# Reshaping a nanobody against an actinomycete toxin

We begin with a nanobody whose CDR loops and framework both lay against its target, a toxin from Actinomycetes. The structures and binding effects described here came from prediction, not measurement.

Target: MEVKDSALKHGVRPEDIRHALVNVIIVHFFDDYRMVVGPARDGSLLEVAVNRSSEVIHAMPVRPKFLRRK

Starting nanobody: QVQLQESGGGLVQAGDSLRLSCAASGRTSSINRMGWFRQAPGKEREFVAASISDTYYADSVKGRFTISRNNAKNTVYLQMNSLKPEDTAVYYCVAGSQRYYASPDIVLFQFYWGQGTQVTVSS

Structure prediction before any mutation:
């Protein structure tokens, strides 16, 4: 798992990113990336964006819009 | 491959409790998570609760709802206490698999959905 510097700017630690990616709750598919929703180690929910090269480009506390599905 | 059967929905008053159940059958050996979503009229389905490595909840239900699981029966339960009119929705059971090849970056992910059970909370 490669985590780009852009993914770290909201203070989410790499260990919590990994925890979310192995405990996936929701995946939203977009053309160039996927938004994964999963928990940090403390149970709080994160949004984690992963590009087509499997690099983590964004991570932060989940916004409510990503807790919903069509 | 996998069939999900929900039960336990109904019409109740605000402040009441209900317990939902969902049993998985079929090719369940790869199922490693179960959970609940809900859909209120005119809205998209939203996450409620999941049992994976631990239990996880949407903020709107924390402290009121409790998910539990019987892995031997491939069954998940949702205990809903202190129900509010805002909890009115069709509740869907979900079950899924998440498998890894070599690393978390190479992940297979699959979801199955139940048919839903109506929960209506009045006044």
């Amino acid at each position: 798992m490669e985590v780009k510097d852009s993914a770290l700017k909201h203070g989410v630690r790499p260990e919590d990113i990994r925890h979310a990616l192995v405990n996936v709750i929701i995946v939203h598919f977009f053309d160039d990336y996927r938004m994964v929703v999963g928990p940090a180690r403390d149970g709080s929910l994160l949004e984690v964006a992963v590009n087509r090269s499997s690099e983590v480009i964004h991570a932060m506390p989940v916004r409510p819009k990503f807790l919903r599905r069509k | 491959q996998v069939q999900l059967q929900e039960s336990g929905g109904g019409l109740v008053q605000a402040g009441d409790s209900l317990r939902l159940s969902c049993a998985a059958s079929g090719r369940t050996s790869s199922i490693n998570r179960m959970g609940w979503f809900r859909q209120a009229p005119g809205k998209e389905r939203e996450f409620v609760a999941a049992s994976i490595s631990d239990t996880y909840y949407a903020d709107s239900v924390k402290g009121r709802f409790t998910i539990s699981r019987n892995n031997a029966k491939n069954t998940v339960y949702l205990q809903m206490n202190s129900l509010k009119p805002e909890d009115t929705a069709v509740y869907y059971c979900v079950a899924g698999s998440q498998r890894y090849y070599a690393s978390p970056d190479i992940v297979l992910f699959q979801f199955y959905w139940g048919q839903g059970t109506q929960v209506t909370v009045s006044s």

Numbering runs sequentially along each chain, without an antibody scheme. The nanobody's R33 in CDR1 and Q98 in CDR3 hydrogen-bonded to the backbone of target V24, while its F109 covered target V24 and V27. In CDR2, I52 and S53 met target N23, and Y56 rested on target P39 and G43. Framework residues, including F37, F47 and W113, lay against the target's I25, I26, L45 and R69.

## S53Y and Y56E

The first mutant, S53Y with Y56E in CDR2, was predicted to come out behind the starting design. Serine had hydrogen-bonded to target N23, and Y56 had covered target P39 and G43. The nanobody now docked differently, with Y53 on target R34 and E56 on target M1.

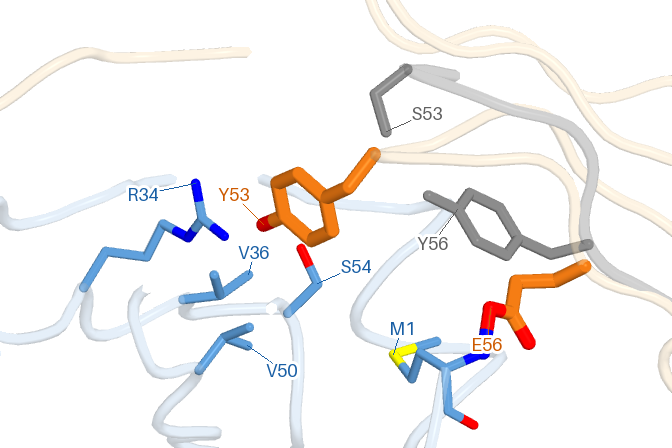
S53Y and Y56E near target M1 and R34, with the old binder overlaid on the new pose: old side chains gray, new ones orange, target residues blue. Throughout, dashed lines are the polar contacts of just the one model drawn; the text counts only contacts that most of the models share.

## S53A and Y56N

At the same positions, S53A with Y56N probably made a far worse binder. No reliable pose emerged. Alanine cannot supply serine's hydrogen bond, and asparagine offers little surface to target P39, so either loss could have mattered.

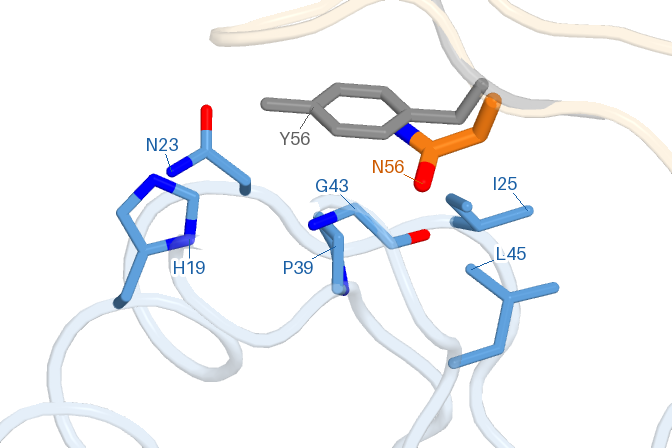
Y56N on the earlier pose, near target H19, P39 and G43.

## L108D

The L108D mutation in CDR3 boosted predicted affinity and became the running best. Neither leucine nor aspartate touched the target steadily, so direct contacts did not explain the gain. Elsewhere, the framework gave up backbone hydrogen bonds, while its F37 gained packing on target I25 and L67.

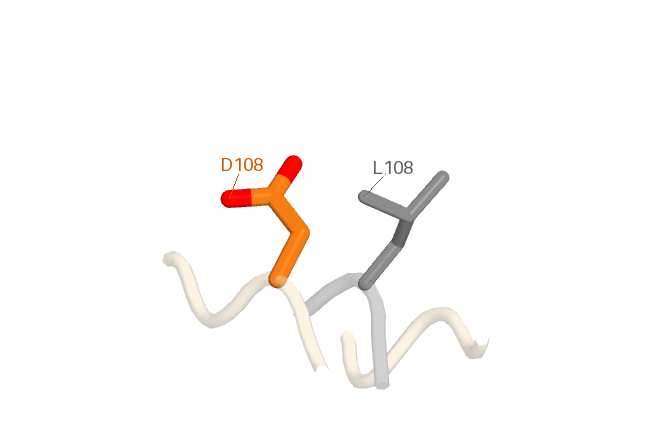
L108D, with no target residue close enough to draw.

## R33M and F109I

Modelled with the target, R33M plus F109I seemed a much weaker binder. It had no dependable pose. Methionine lacks the donors arginine offered to the backbone of target V24, and isoleucine lacks the ring that had spanned target V24, V27, F29 and R34.

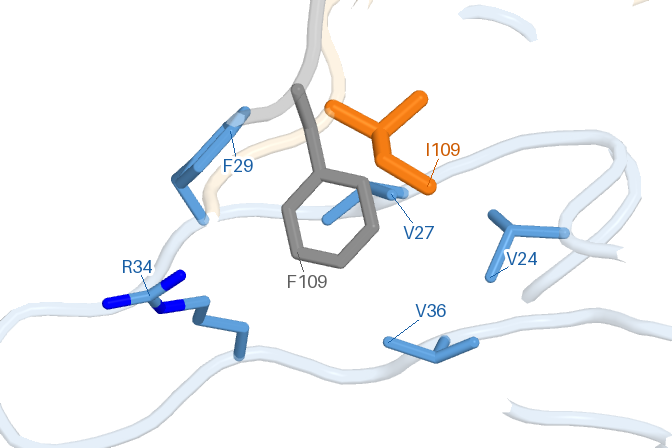
F109I on the earlier pose, near target V24, V27 and F29.

## N32R and F109Y

With N32R and F109Y, predicted affinity worsened sharply. The nanobody could not be placed with confidence. N32 in CDR1 had made no steady contact, and tyrosine kept the ring at 109, so the earlier contacts offered no clear explanation.

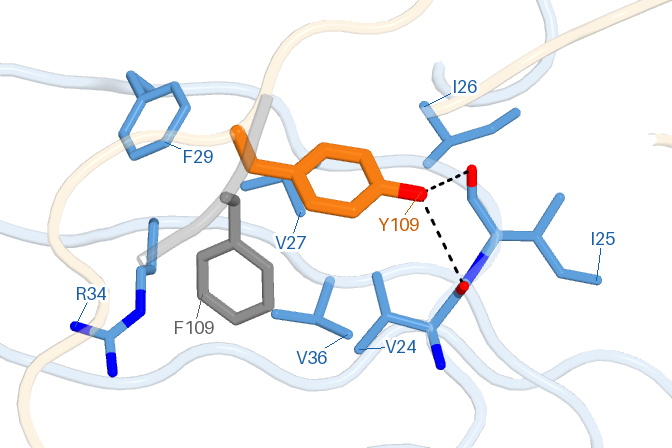
F109Y beside target V24, V27, F29 and R34.

## A102Y and F109Y

Pairing A102Y with F109Y, both in CDR3, was expected to come out ahead of the running best. Both were carried forward. Y109 kept phenylalanine's contacts and added target V36, while position 102 had no steady contact before or after. This suggests that N32R had been the previous mutant's problem, although A102Y might have helped indirectly.

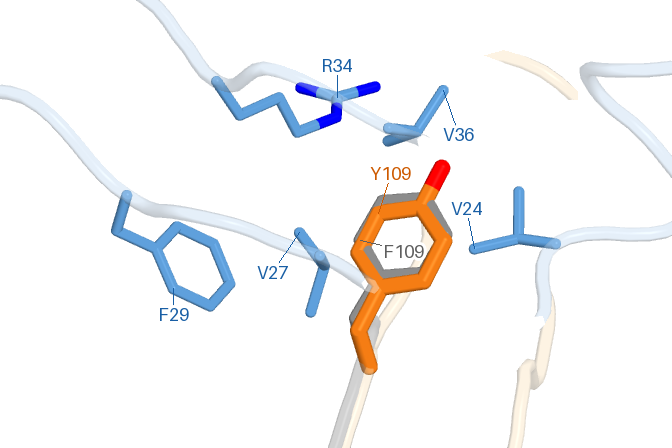
F109Y among target V24, V27, F29, R34 and V36.

## S53N and V107D

S53N with V107D probably gave a better binder, and this became the running best. Position 53, by now only brushing target N23, lost steady contact. In CDR3, valine had grazed target R34, whereas aspartate formed a salt bridge with it, and neighbouring I106 also packed there. Charge pairing is a plausible explanation, though the mutations were not separated.

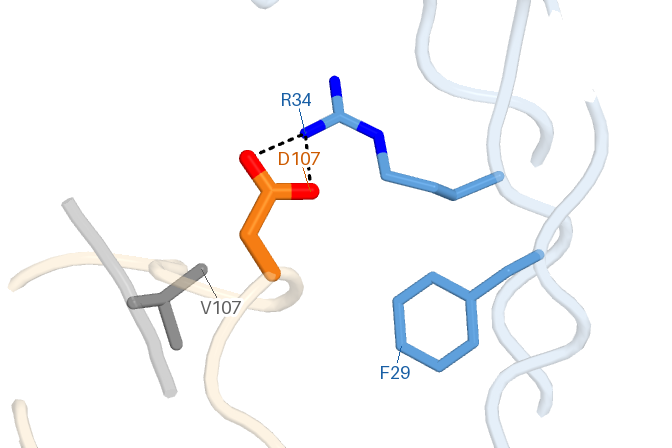
V107D near target F29 and R34, with the old binder overlaid on the new pose.

## Y56D and D107Q

Y56D and D107Q together severely compromised predicted affinity. No convincing pose remained. Y56 had been hydrogen-bonding to target H19 as well as covering P39 and G43. The pair removed both that ring and the charge facing target R34.

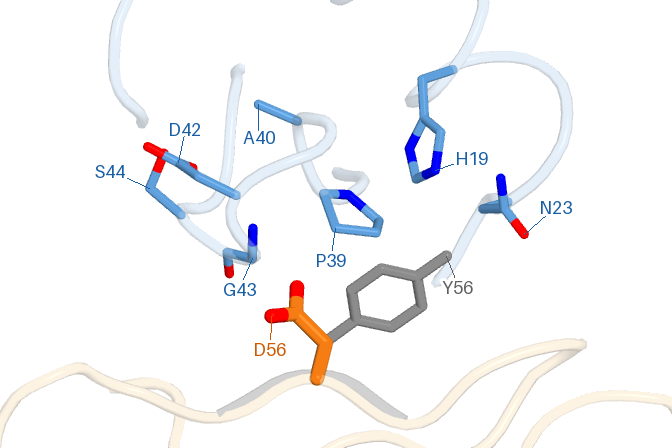
Y56D on the earlier pose, near target H19, P39 and G43.

## A50K and Y109N

The A50K and Y109N mutant looked far weaker in the model. Its placement was uncertain. In the running best, Y109 lay along target V24 to V27, hydrogen-bonding to the backbone of V24 and I25. Asparagine could hardly cover that stretch, and lysine brought bulk and charge where CDR2's alanine had skimmed target I25.

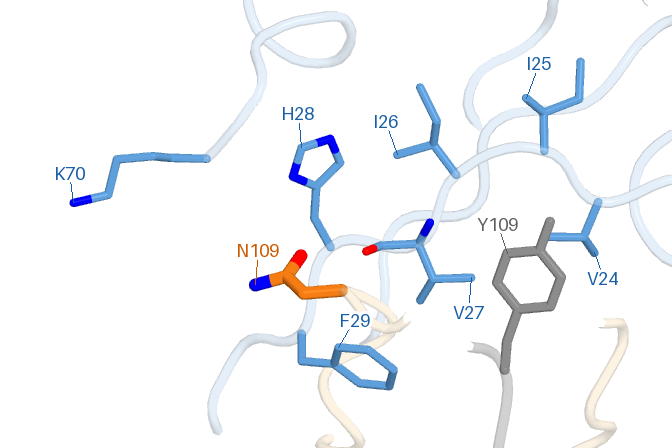
Y109N on the earlier pose, beside target V24 to F29.

## R33I and D107I

For R33I with D107I, computed affinity fell steeply. Again there was no trustworthy pose. Isoleucine's nonpolar side chain could replace neither the hydrogen bond to target V24 nor the salt bridge to target R34.

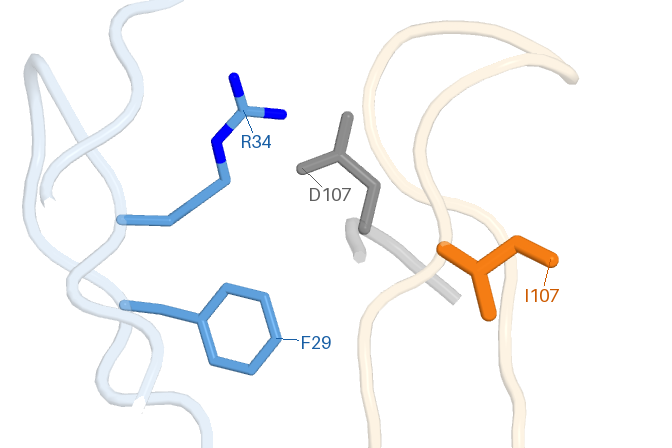
D107I on the earlier pose, near target F29 and R34.

## Y56T and Y109N

Y56T with Y109N was predicted to land far behind the running best. The pose shifted. T56 still touched target H19 and P39 but lost the hydrogen bond, while N109 met target V27 and F29 without tyrosine's backbone bonds. Small polar residues apparently could not stand in for both rings.

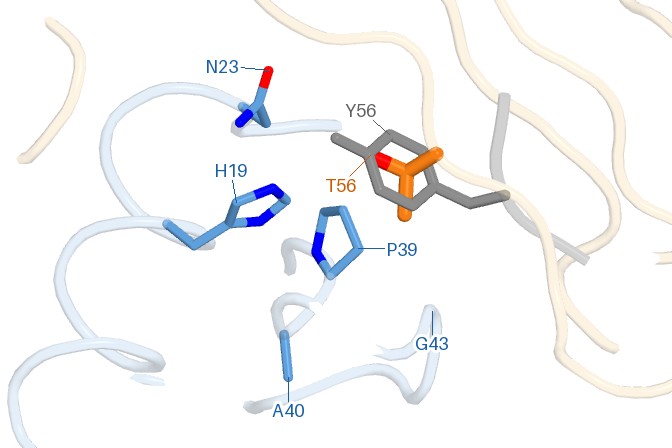
Y56T near target H19, P39 and G43.

## Y57L and Q98Y

Y57L with Q98Y was probably a neutral change, and the running best stayed. Position 57 in CDR2 only grazed target G43 either way. Y98 lost glutamine's hydrogen bonds to the backbone of target L21 and V24, so those bonds may have been less important than they looked.

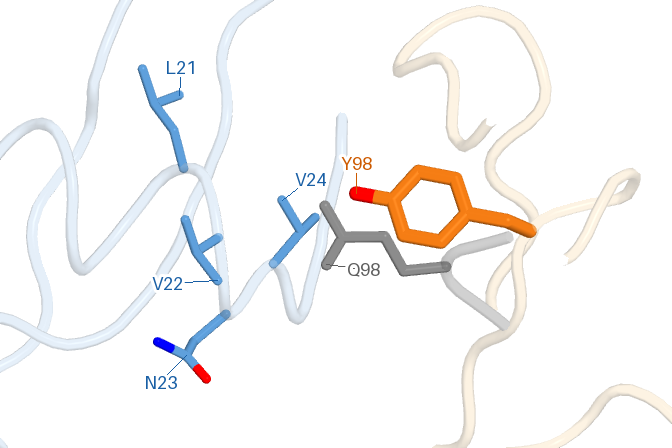
Q98Y beside target L21, V22 and V24.

## R33Y

On its own, R33Y compromised predicted affinity. Arginine's bond to the backbone of target V24 disappeared, and the nanobody adopted another pose, with tyrosine against target G43 and L45. This suggests that the long, flexible donor helped set the orientation.

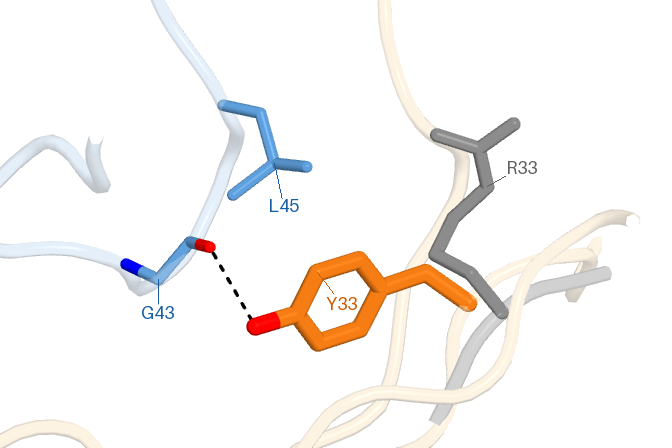
R33Y near target G43 and L45, with the old binder overlaid on the new pose.

## D107N and Y109V

In the modelled complex, D107N with Y109V seemed much weaker. N107 still hydrogen-bonded to target R34, but without a charge it made no salt bridge. V109 retained only target V27 from the stretch tyrosine had covered.

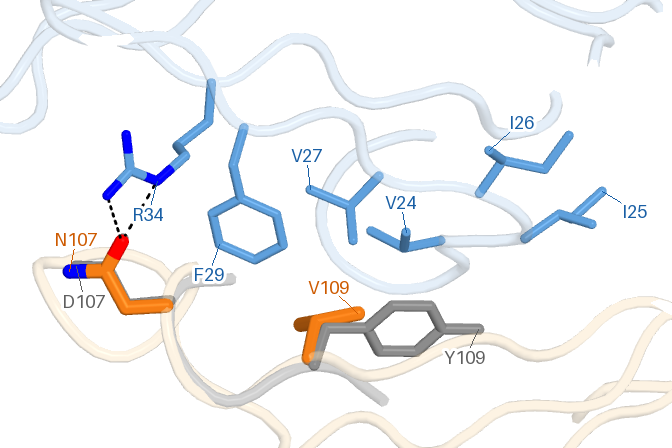
D107N and Y109V near target V24, V27 and R34.

## I106Y

With I106Y in CDR3, predicted affinity dropped greatly. Isoleucine had fitted against target R34, V36 and V50, whereas tyrosine lay on target F29 instead. The nanobody's Y109 also lost its bond to target V24. The ring was probably too large for the site and disturbed the loop.

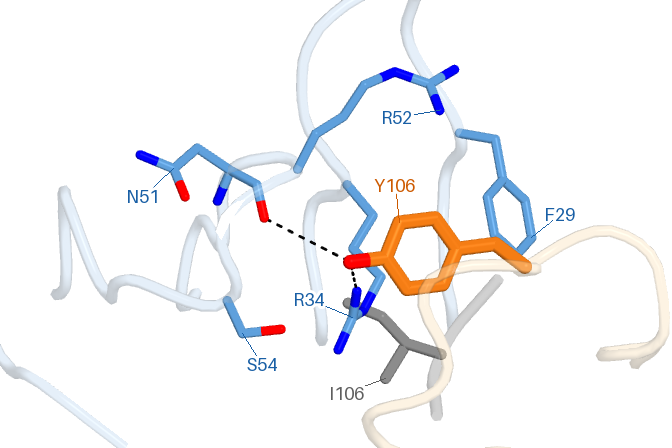
I106Y near target F29 and R34, with the old binder overlaid on the new pose.

## I52Q and Y109D

I52Q with Y109D was expected to trail the running best by a long way. No pose was well supported. I52 had packed on target N23 and P39, and glutamine made that contact more polar. Aspartate put a charge against the hydrophobic stretch from target V24 to V27, which was likely costly.

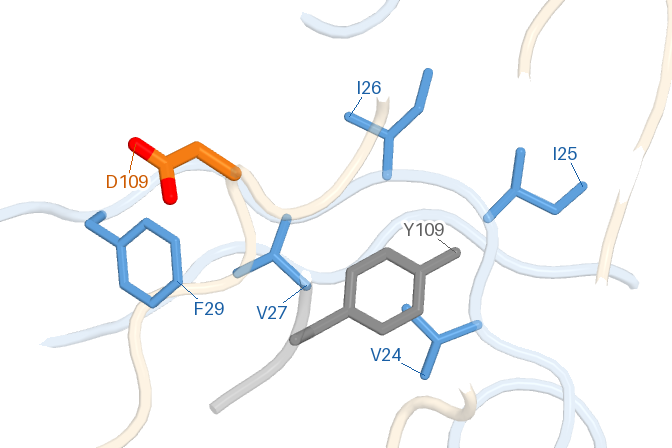
Y109D on the earlier pose, near target V24, I25 and V27.

## I52K and Y109N

I52K with Y109N was probably a far poorer binder. It too lacked a credible pose. Lysine brought charge toward target P39, but Y109N had fared badly with each of its partners, so position 52 could not be singled out.

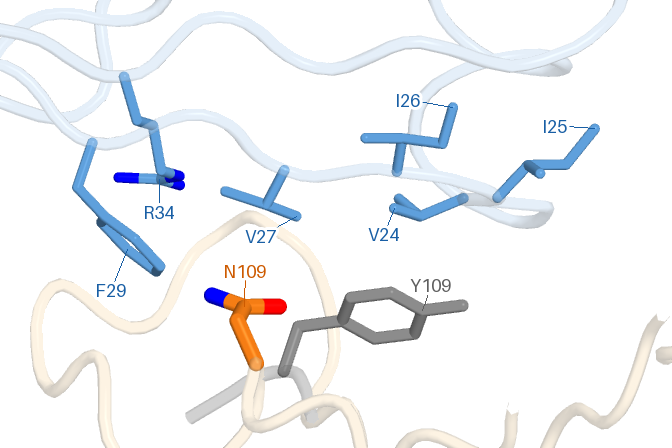
Y109N beside target V24, I25, I26 and V27.

## Y56L and Y57T

Y56L and Y57T heavily compromised computed affinity. L56 kept target P39 but lost H19 and G43, and T57 gave up a faint contact with target G43. The nanobody's I52 and Q98 lost contacts too. Hydrophobicity alone seemed insufficient at 56, though Y57T may have contributed.

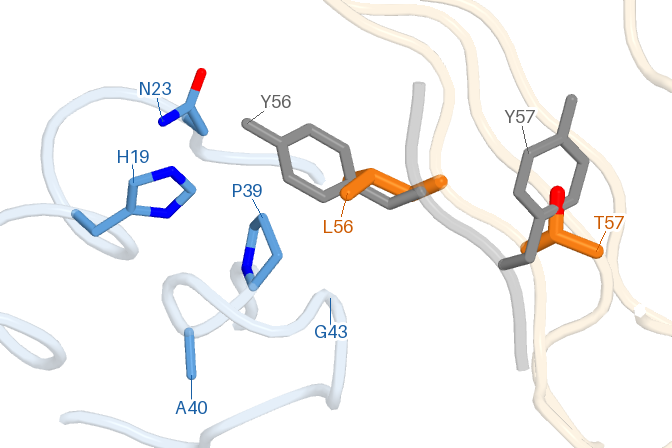
Y56L and Y57T near target H19, P39 and G43.

## D107V and Y109F

Restoring the original residues with D107V and Y109F gave a seemingly much weaker binder in the model. V107 only brushed target R34. F109 still packed on target V24 and V27 but lacked tyrosine's backbone hydrogen bonds. Either polar loss might account for the drop.

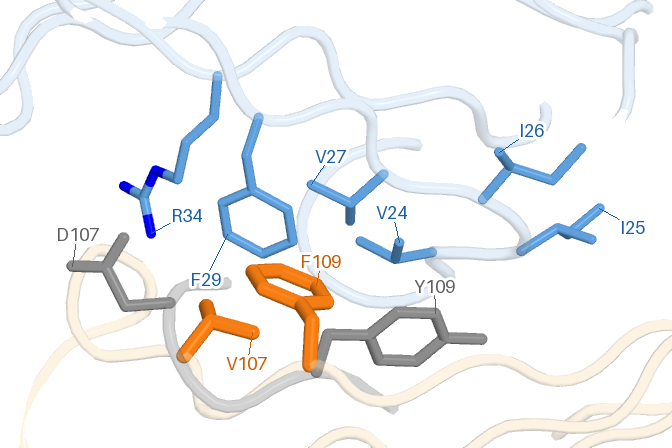
D107V and Y109F near target V24, V27 and R34.

## The resulting design

The overall best carried S53N, A102Y, V107D, L108D and F109Y. It was predicted to bind far better than the start, with a confidently modelled interface.

Final nanobody: QVQLQESGGGLVQAGDSLRLSCAASGRTSSINRMGWFRQAPGKEREFVAASINDTYYADSVKGRFTISRNNAKNTVYLQMNSLKPEDTAVYYCVAGSQRYYYSPDIDDYQFYWGQGTQVTVSS

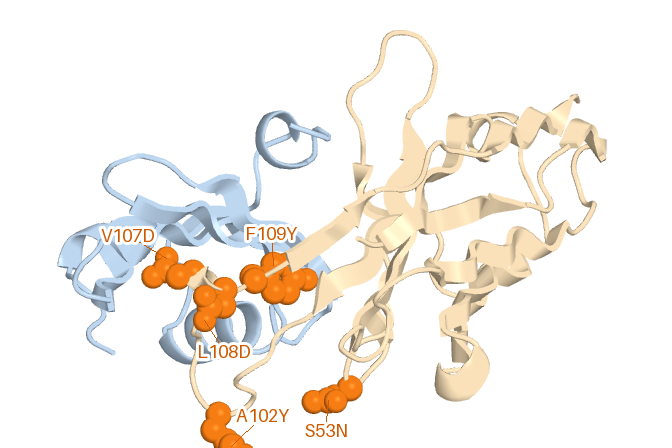
The whole complex, target pale blue and nanobody pale orange, with mutated side chains as orange spheres.

## What this target asks of a binder

The predictions favor a nanobody that covers the target's V24 to V27 stretch and hydrogen-bonds to its backbone, using tyrosine at 109 and arginine at 33. They favor aspartate at 107 opposite target R34, beside a compact isoleucine at 106 against target V36 and V50. Tyrosine at 56 suits target H19 and P39, and the framework's F37, F47 and W113 supply further hydrophobic packing. Aspartate at 108 helped for reasons the contacts left unclear, while 57 and 98 tolerated a joint change.

The predictions argue against tyrosine at 33 or 106. They also discourage losing the ring at 56 or 109, neutralizing 107, or adding charge at 32, 50 or 52, although that evidence came from paired mutations.